A nanobody against a DUF1330 domain-containing protein

The target, a DUF1330 domain-containing protein from Cytophagales: MPPTQVYYTLLVYIREGQESIYQDYENKVLPLLPKYKGKLELRLKNSITSPNHPDEIHVVSFPTIADFEAYRNDPKRLSLARLFEASVAKAVLIQGIKVDSESSG

The starting nanobody: QVQLQESGGGLVQAGGSLRLSCAASGSGFRILYSGWYRQAPGKEREFVATINLFGDTRYADSVKGRFTISRDNAKNTVYLQMNSLKPEDTAVYYCAVFVERNGGTIEWEWYWGQGTQVTVSS

The site combined helical residues of the target (Arg72, Arg82, Phe84 and Glu85), strand residues (Leu10 and the stretch from Ala89 to Ile94), and Arg15 and Val88 in loops. At the start, the nanobody's CDR3 lay along that stretch of strand and reached Phe84 and Glu85, while its Glu100 formed a salt bridge with the target's Arg72. CDR1 and CDR2 also touched the target.

Every structure here was modelled, and every effect on binding came from a computed assessment of the interface, with nothing measured. Residues are numbered sequentially along each chain, without an antibody numbering scheme. Each step was compared with the reference, meaning the best design up to that point.

1. We began with E107Y in CDR3, where the binder's Glu107 rested against the target's Val92. Predicted binding was essentially unchanged, and the starting design remained the reference. Tyrosine kept the Val92 contact. Elsewhere, the binder's Tyr33 gained a contact with the target's Arg82, while its Thr105 lost one with Ile94. Trading the acid for an aromatic ring brought no net benefit.

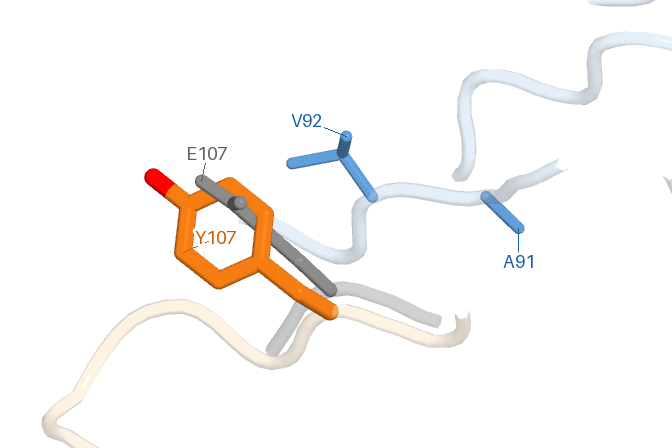
E107Y beside the target's Ala91 and Val92, with the old side chain in gray, the new one in orange and target residues in blue. The close-ups each come from a single predicted structure, whose polar contacts are dashed; the text goes by what most predictions agree on, which may be fewer bonds.

2. E109Y replaced a CDR3 glutamate that only grazed the target's Ala89. The variant ranked worse and was set aside. It could not be placed reliably on the target. So light a contact does not explain the loss, although the target's Lys90 lay nearby and may have favored an acid.

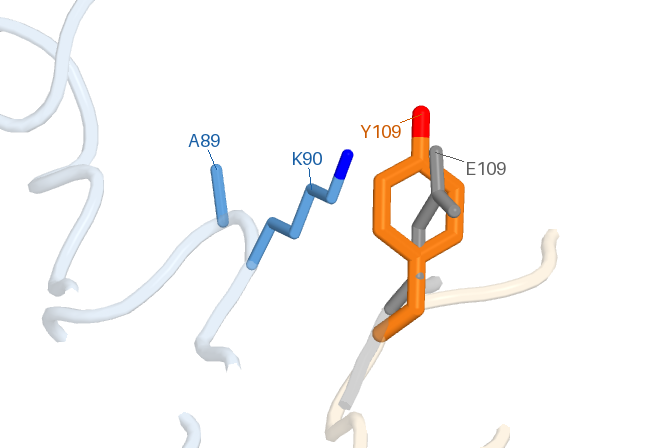
E109Y with the target's Ala89 and Lys90.

3. I106V shortened a CDR3 residue that met the target's Leu93 through both side-chain packing and a hydrogen bond between backbones. This was predicted to weaken binding, so isoleucine stayed. The modelled pose became uncertain. Valine can make the same backbone bond, which suggests that the missing carbon mattered for reaching Leu93.

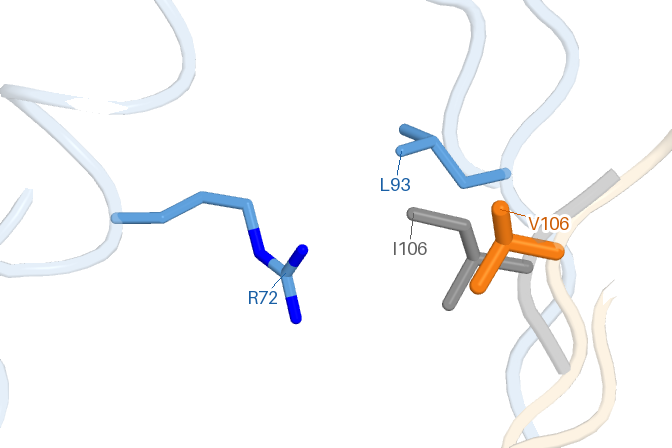
I106V with the target's Arg72 and Leu93.

4. In CDR1, L32F enlarged a leucine that brushed the target's Glu85. The design ranked about level with the reference and was not adopted. Phenylalanine merely skimmed the target's Ala81 instead, so this position seemed too peripheral for extra bulk to help.

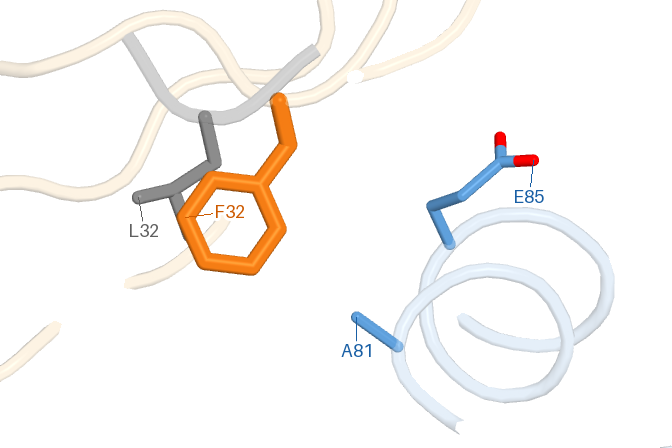
L32F with the target's Ala81 and Glu85.

5. F54G/D56S altered CDR2, where Phe54 leaned on the target's Leu78 and Asp56 had no lasting contact. The pair was predicted to boost binding and became the reference. Neither Gly54 nor Ser56 held a steady contact, so the contacts leave the gain unexplained. Glycine may have relaxed the loop, or losing the charge may have helped, but the two changes were never separated.

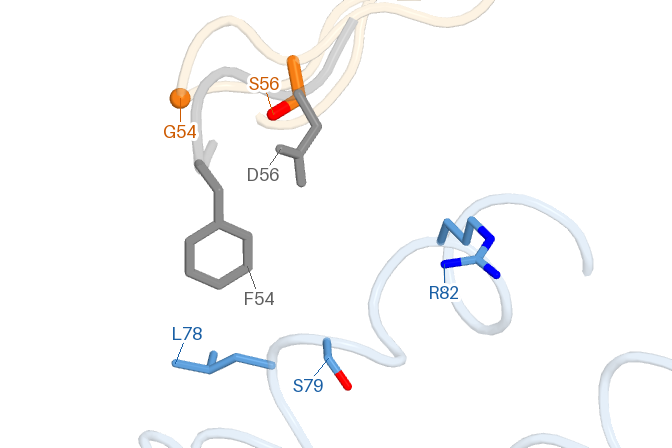
F54G/D56S with the target's Leu78, Ser79 and Arg82.

6. I106V/W108I made two CDR3 side chains smaller. Ile106 paired with the target's Leu93, while Trp108 lay against Phe84, Ala91 and Leu93 and bonded to Ala91 backbone to backbone. The variant was predicted to bind far worse and was dropped. No dependable pose emerged. Valine had already been unfavorable alone, and removing the broad indole ring probably stripped more cover from the same hydrophobic patch.

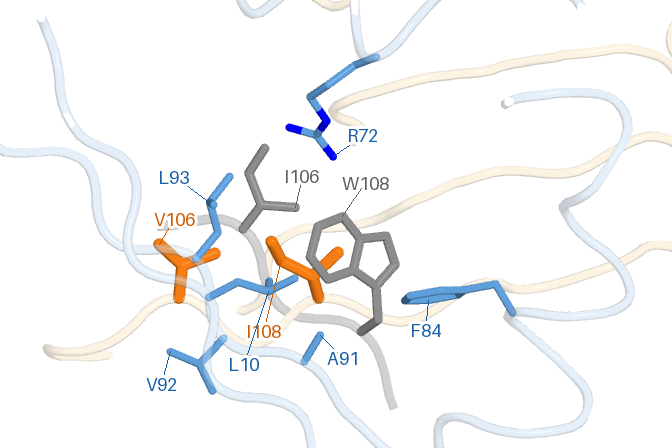
I106V/W108I with the target's Leu10, Arg72, Phe84, Ala91, Val92 and Leu93.

7. F98L changed the CDR3 phenylalanine that sat against the target's Phe84 and Glu85. It ranked far worse, leaving the reference in place. The model no longer settled on a binding arrangement. Leucine is also hydrophobic, so the size and flat face of the ring were likely what suited this spot.

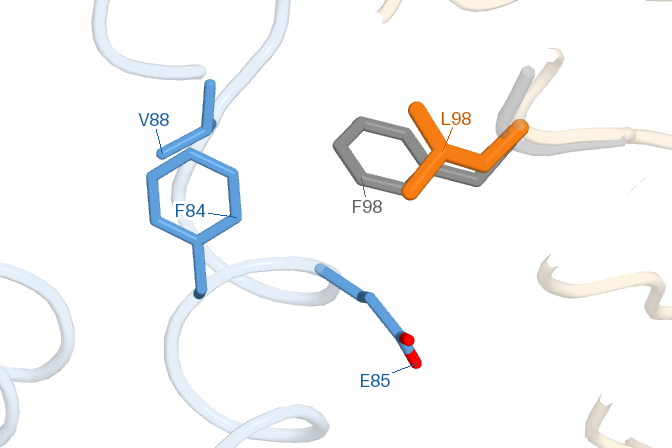
F98L laid onto the earlier design's pose, with the target's Phe84, Glu85 and Val88.

8. F98R/T105V replaced that same ring, on the target's Phe84 and Glu85, along with a CDR3 threonine that touched Ile94. Together they were predicted to diminish binding sharply, and neither was kept. The complex had no trustworthy pose. Arginine might in principle pair with Glu85, but would also bring a charge against Phe84. Step 7 made the lost ring a plausible cause, though the valine's share was unknown.

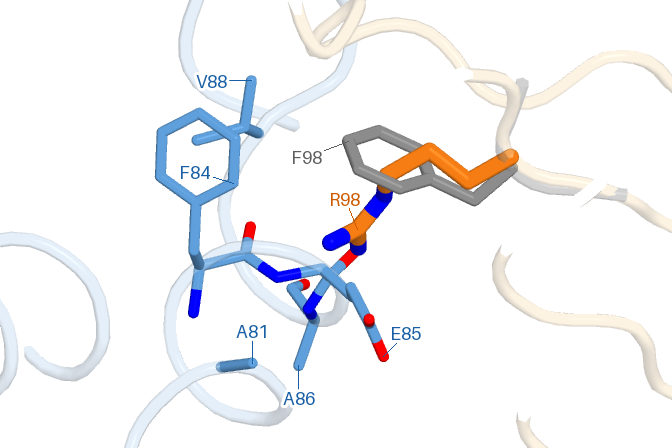
F98R laid onto the earlier design's pose, with the target's Ala81, Phe84, Glu85, Ala86 and Val88.

9. T105A trimmed the binder's threonine where it met the target's Ile94. Predicted binding held steady, as did the reference. Alanine made only glancing contact with Val92, Leu93 and Ile94, which suggested that the threonine's packing had contributed little.

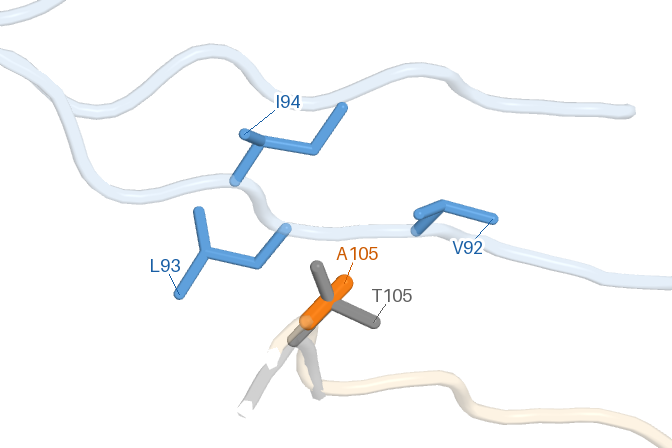
T105A with the target's Val92, Leu93 and Ile94.

10. W108L exchanged the tryptophan spanning the target's Phe84, Ala91 and Leu93, and hydrogen-bonded to Ala91 through its backbone. Binding was predicted to weaken greatly, and tryptophan was retained. The variant's position on the target was unresolved. This change came alone, so the loss could be assigned to position 108, where leucine was probably too small to bridge the helix and strand.

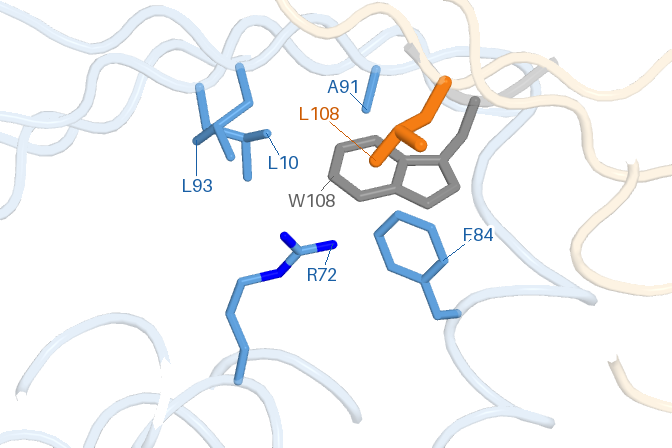
W108L with the target's Leu10, Arg72, Phe84, Ala91 and Leu93.

11. Y33R replaced a CDR1 tyrosine that rested on the target's Glu85. The change was predicted to strengthen binding, and it joined F54G/D56S in the reference. Arg33 formed a salt bridge with Glu85, while the binder's Thr105 lost its packing against Ile94. The likely benefit was a complementary charge for an acid that had faced a neutral ring.

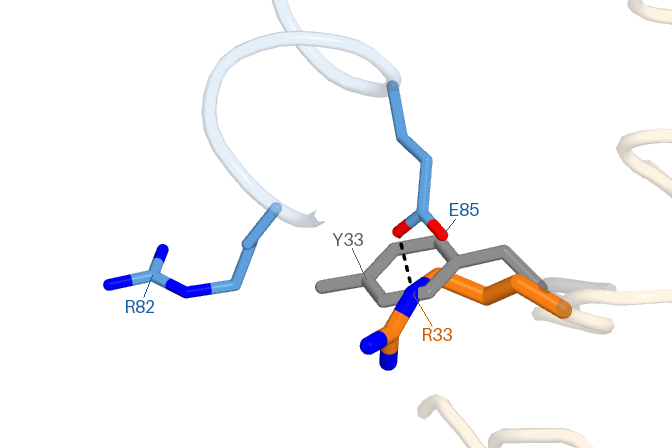
Y33R with the target's Arg82 and Glu85.

12. I106F put a ring in place of the isoleucine that packed and backbone-bonded with the target's Leu93. The ranking hardly moved, and the change was not carried forward. Phenylalanine preserved both interactions and reached the target's Arg72, while the binder's Arg58 came against Arg82. Taken with step 3, this suggested that the position needed enough hydrophobic bulk but gained nothing from more.

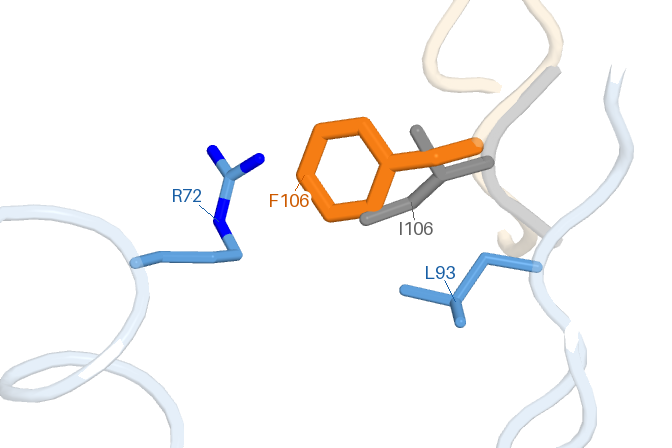
I106F with the target's Arg72 and Leu93.

13. F98Y/W108M changed both binder rings that touched the target's Phe84. Phe98 also met Glu85, and Trp108 also met Ala91 and Leu93. The design was predicted to bind worse and was discarded. Tyr98 kept the old contacts. Met108 held Phe84 and Ala91, including the backbone bond, but no longer reached Leu93. That gap may explain the decline, although a cost from the tyrosine's hydroxyl could not be excluded.

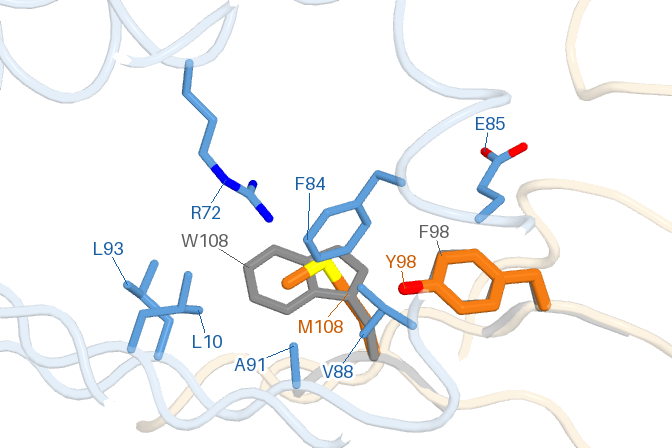
F98Y/W108M with the target's Leu10, Arg72, Phe84, Glu85, Val88, Ala91 and Leu93.

14. R33N/W110A replaced the arginine bridged to the target's Glu85 and a CDR3 tryptophan that hydrogen-bonded to the backbones of Glu85 and Ala89. The pair ranked far worse, and the reference stood. There was no reliable pose to inspect. Asparagine lacks the positive charge and alanine lacks the indole's hydrogen-bond donor, so both holds on Glu85 were probably lost, with neither change tested alone.

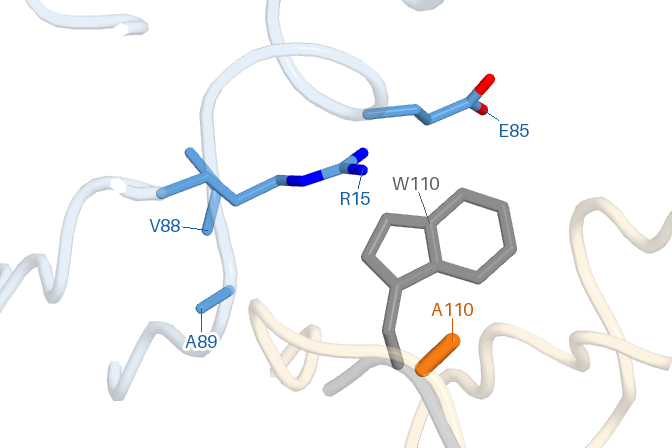
W110A laid onto the earlier design's pose, with the target's Arg15, Glu85, Val88 and Ala89.

15. F98L returned, now with Arg33 present, again replacing the ring against the target's Phe84 and Glu85. It was predicted to diminish binding, though less severely than in step 7, and was not kept. This time a pose could be read: leucine touched Glu85 but had lost Phe84. That supported the idea that the ring's job was to meet the target's own aromatic side chain.

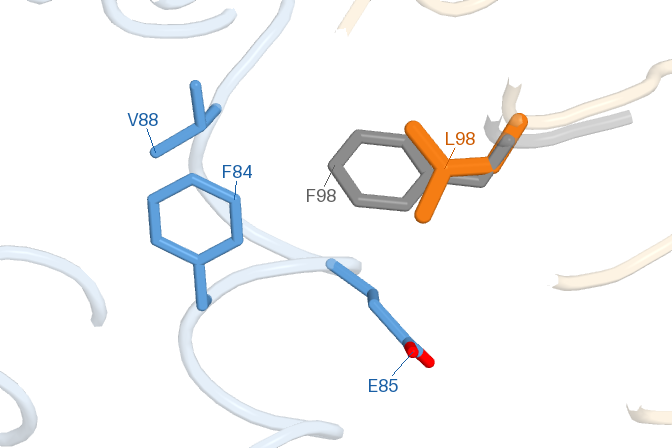
F98L with the target's Phe84, Glu85 and Val88.

16. W108D/E109Y altered neighbors in CDR3. Trp108 covered the target's Phe84, Ala91 and Leu93, and Glu109 by now lay against Lys90. The variant was predicted to bind far worse, so both original residues stayed. Its placement was too uncertain to interpret. An aspartate would be poorly accommodated on that hydrophobic patch, and E109Y had been unfavorable alone, so both may have contributed.

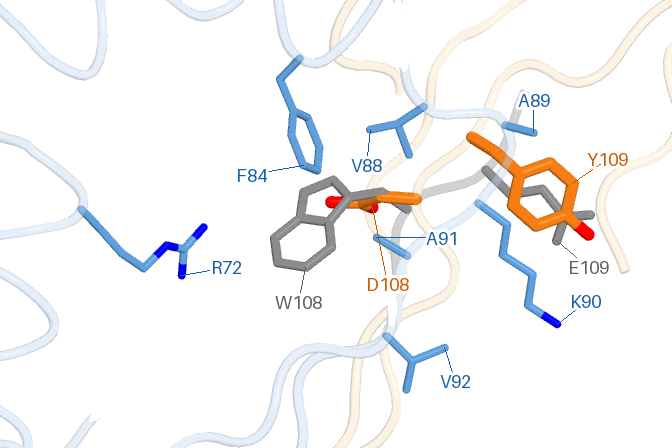
W108D/E109Y laid onto the earlier design's pose, with the target's Arg72, Phe84 and Val88 through Val92.

17. E107I replaced the binder's glutamate lying on the target's Val92. This design ranked better and became the reference. Isoleucine touched the same partner, so the gain probably reflected a better fit. Its branched, nonpolar side chain suits valine and favors an extended backbone. Tyrosine had made no difference in step 1, albeit in an earlier design, so removing the charge was unlikely to be the whole explanation.

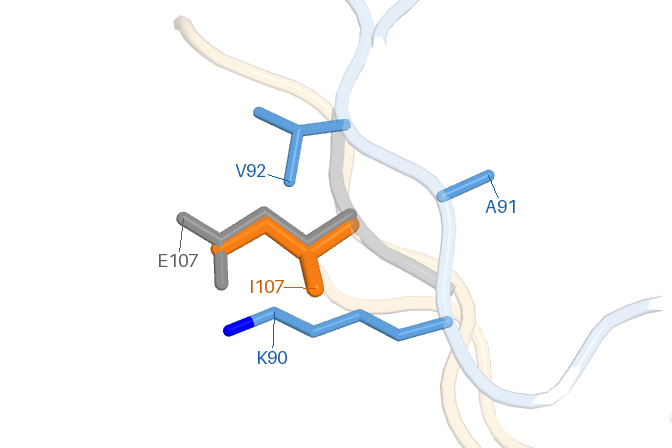
E107I with the target's Lys90, Ala91 and Val92.

18. T105A was tried on this reference, where Thr105 only skirted the target's Val92, Leu93 and Ile94. Predicted binding was about the same, and threonine stayed. Alanine made the same faint contacts, and the binder's Trp110 gained packing against the target's Ala89. As in step 9, the threonine side chain appeared dispensable.

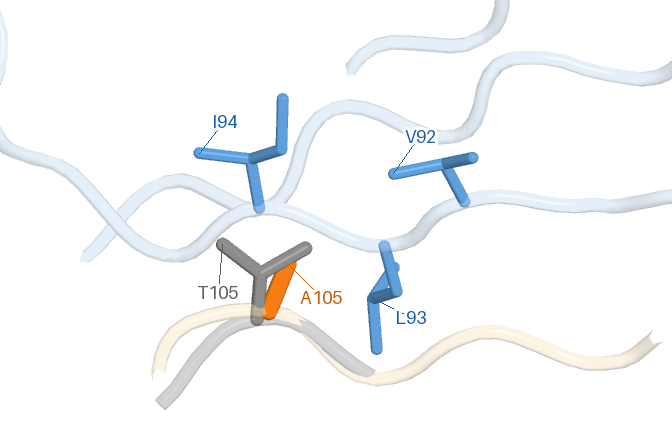
T105A with the target's Val92, Leu93 and Ile94.

The best design overall came from step 17 and carried Y33R/F54G/D56S/E107I. It ranked far better than the start, and its interface was predicted with confidence.

Its sequence: QVQLQESGGGLVQAGGSLRLSCAASGSGFRILRSGWYRQAPGKEREFVATINLGGSTRYADSVKGRFTISRDNAKNTVYLQMNSLKPEDTAVYYCAVFVERNGGTIIWEWYWGQGTQVTVSS

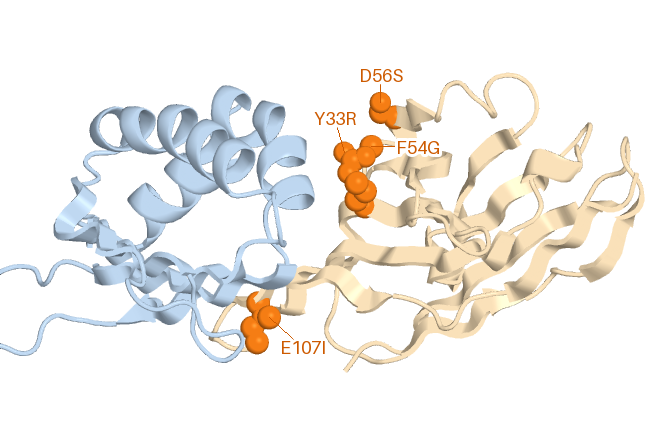
The whole final complex, with the target in pale blue, the binder in pale orange and side chains that differ from the start as orange spheres.

So what did this target want from a binder? The predictions favored a CDR3 running along the target's strand, with backbone hydrogen bonds from Ile106 to Leu93, Trp108 to Ala91 and Trp110 to Ala89. They favored large aromatic side chains on the adjoining hydrophobic surface, with Phe98 against the target's Phe84 and Trp108 across Phe84, Ala91 and Leu93. Position 106 did best with isoleucine or phenylalanine, and position 107 with isoleucine against Val92.

Around that core, the predictions favored complementary charge, most clearly the binder's Arg33 paired with the target's Glu85. The best design also kept Glu100 bridged to the target's Arg72 and Glu109 beside Lys90, with Trp110 bonded to the backbones of Glu85 and Val88, though neither Glu100 nor Trp110 was changed alone. Glycine at 54 and serine at 56 were favored as a pair. The binder's Arg30 and Arg58 remained near like charges, the target's Arg72 and Arg82, at an untested cost.

The changes tried at positions 32 and 105 alone made little difference. What the predictions advised against was shrinking the side chains at 98, 106 or 108, putting tyrosine at 109, or giving up Arg33 and Trp110 together.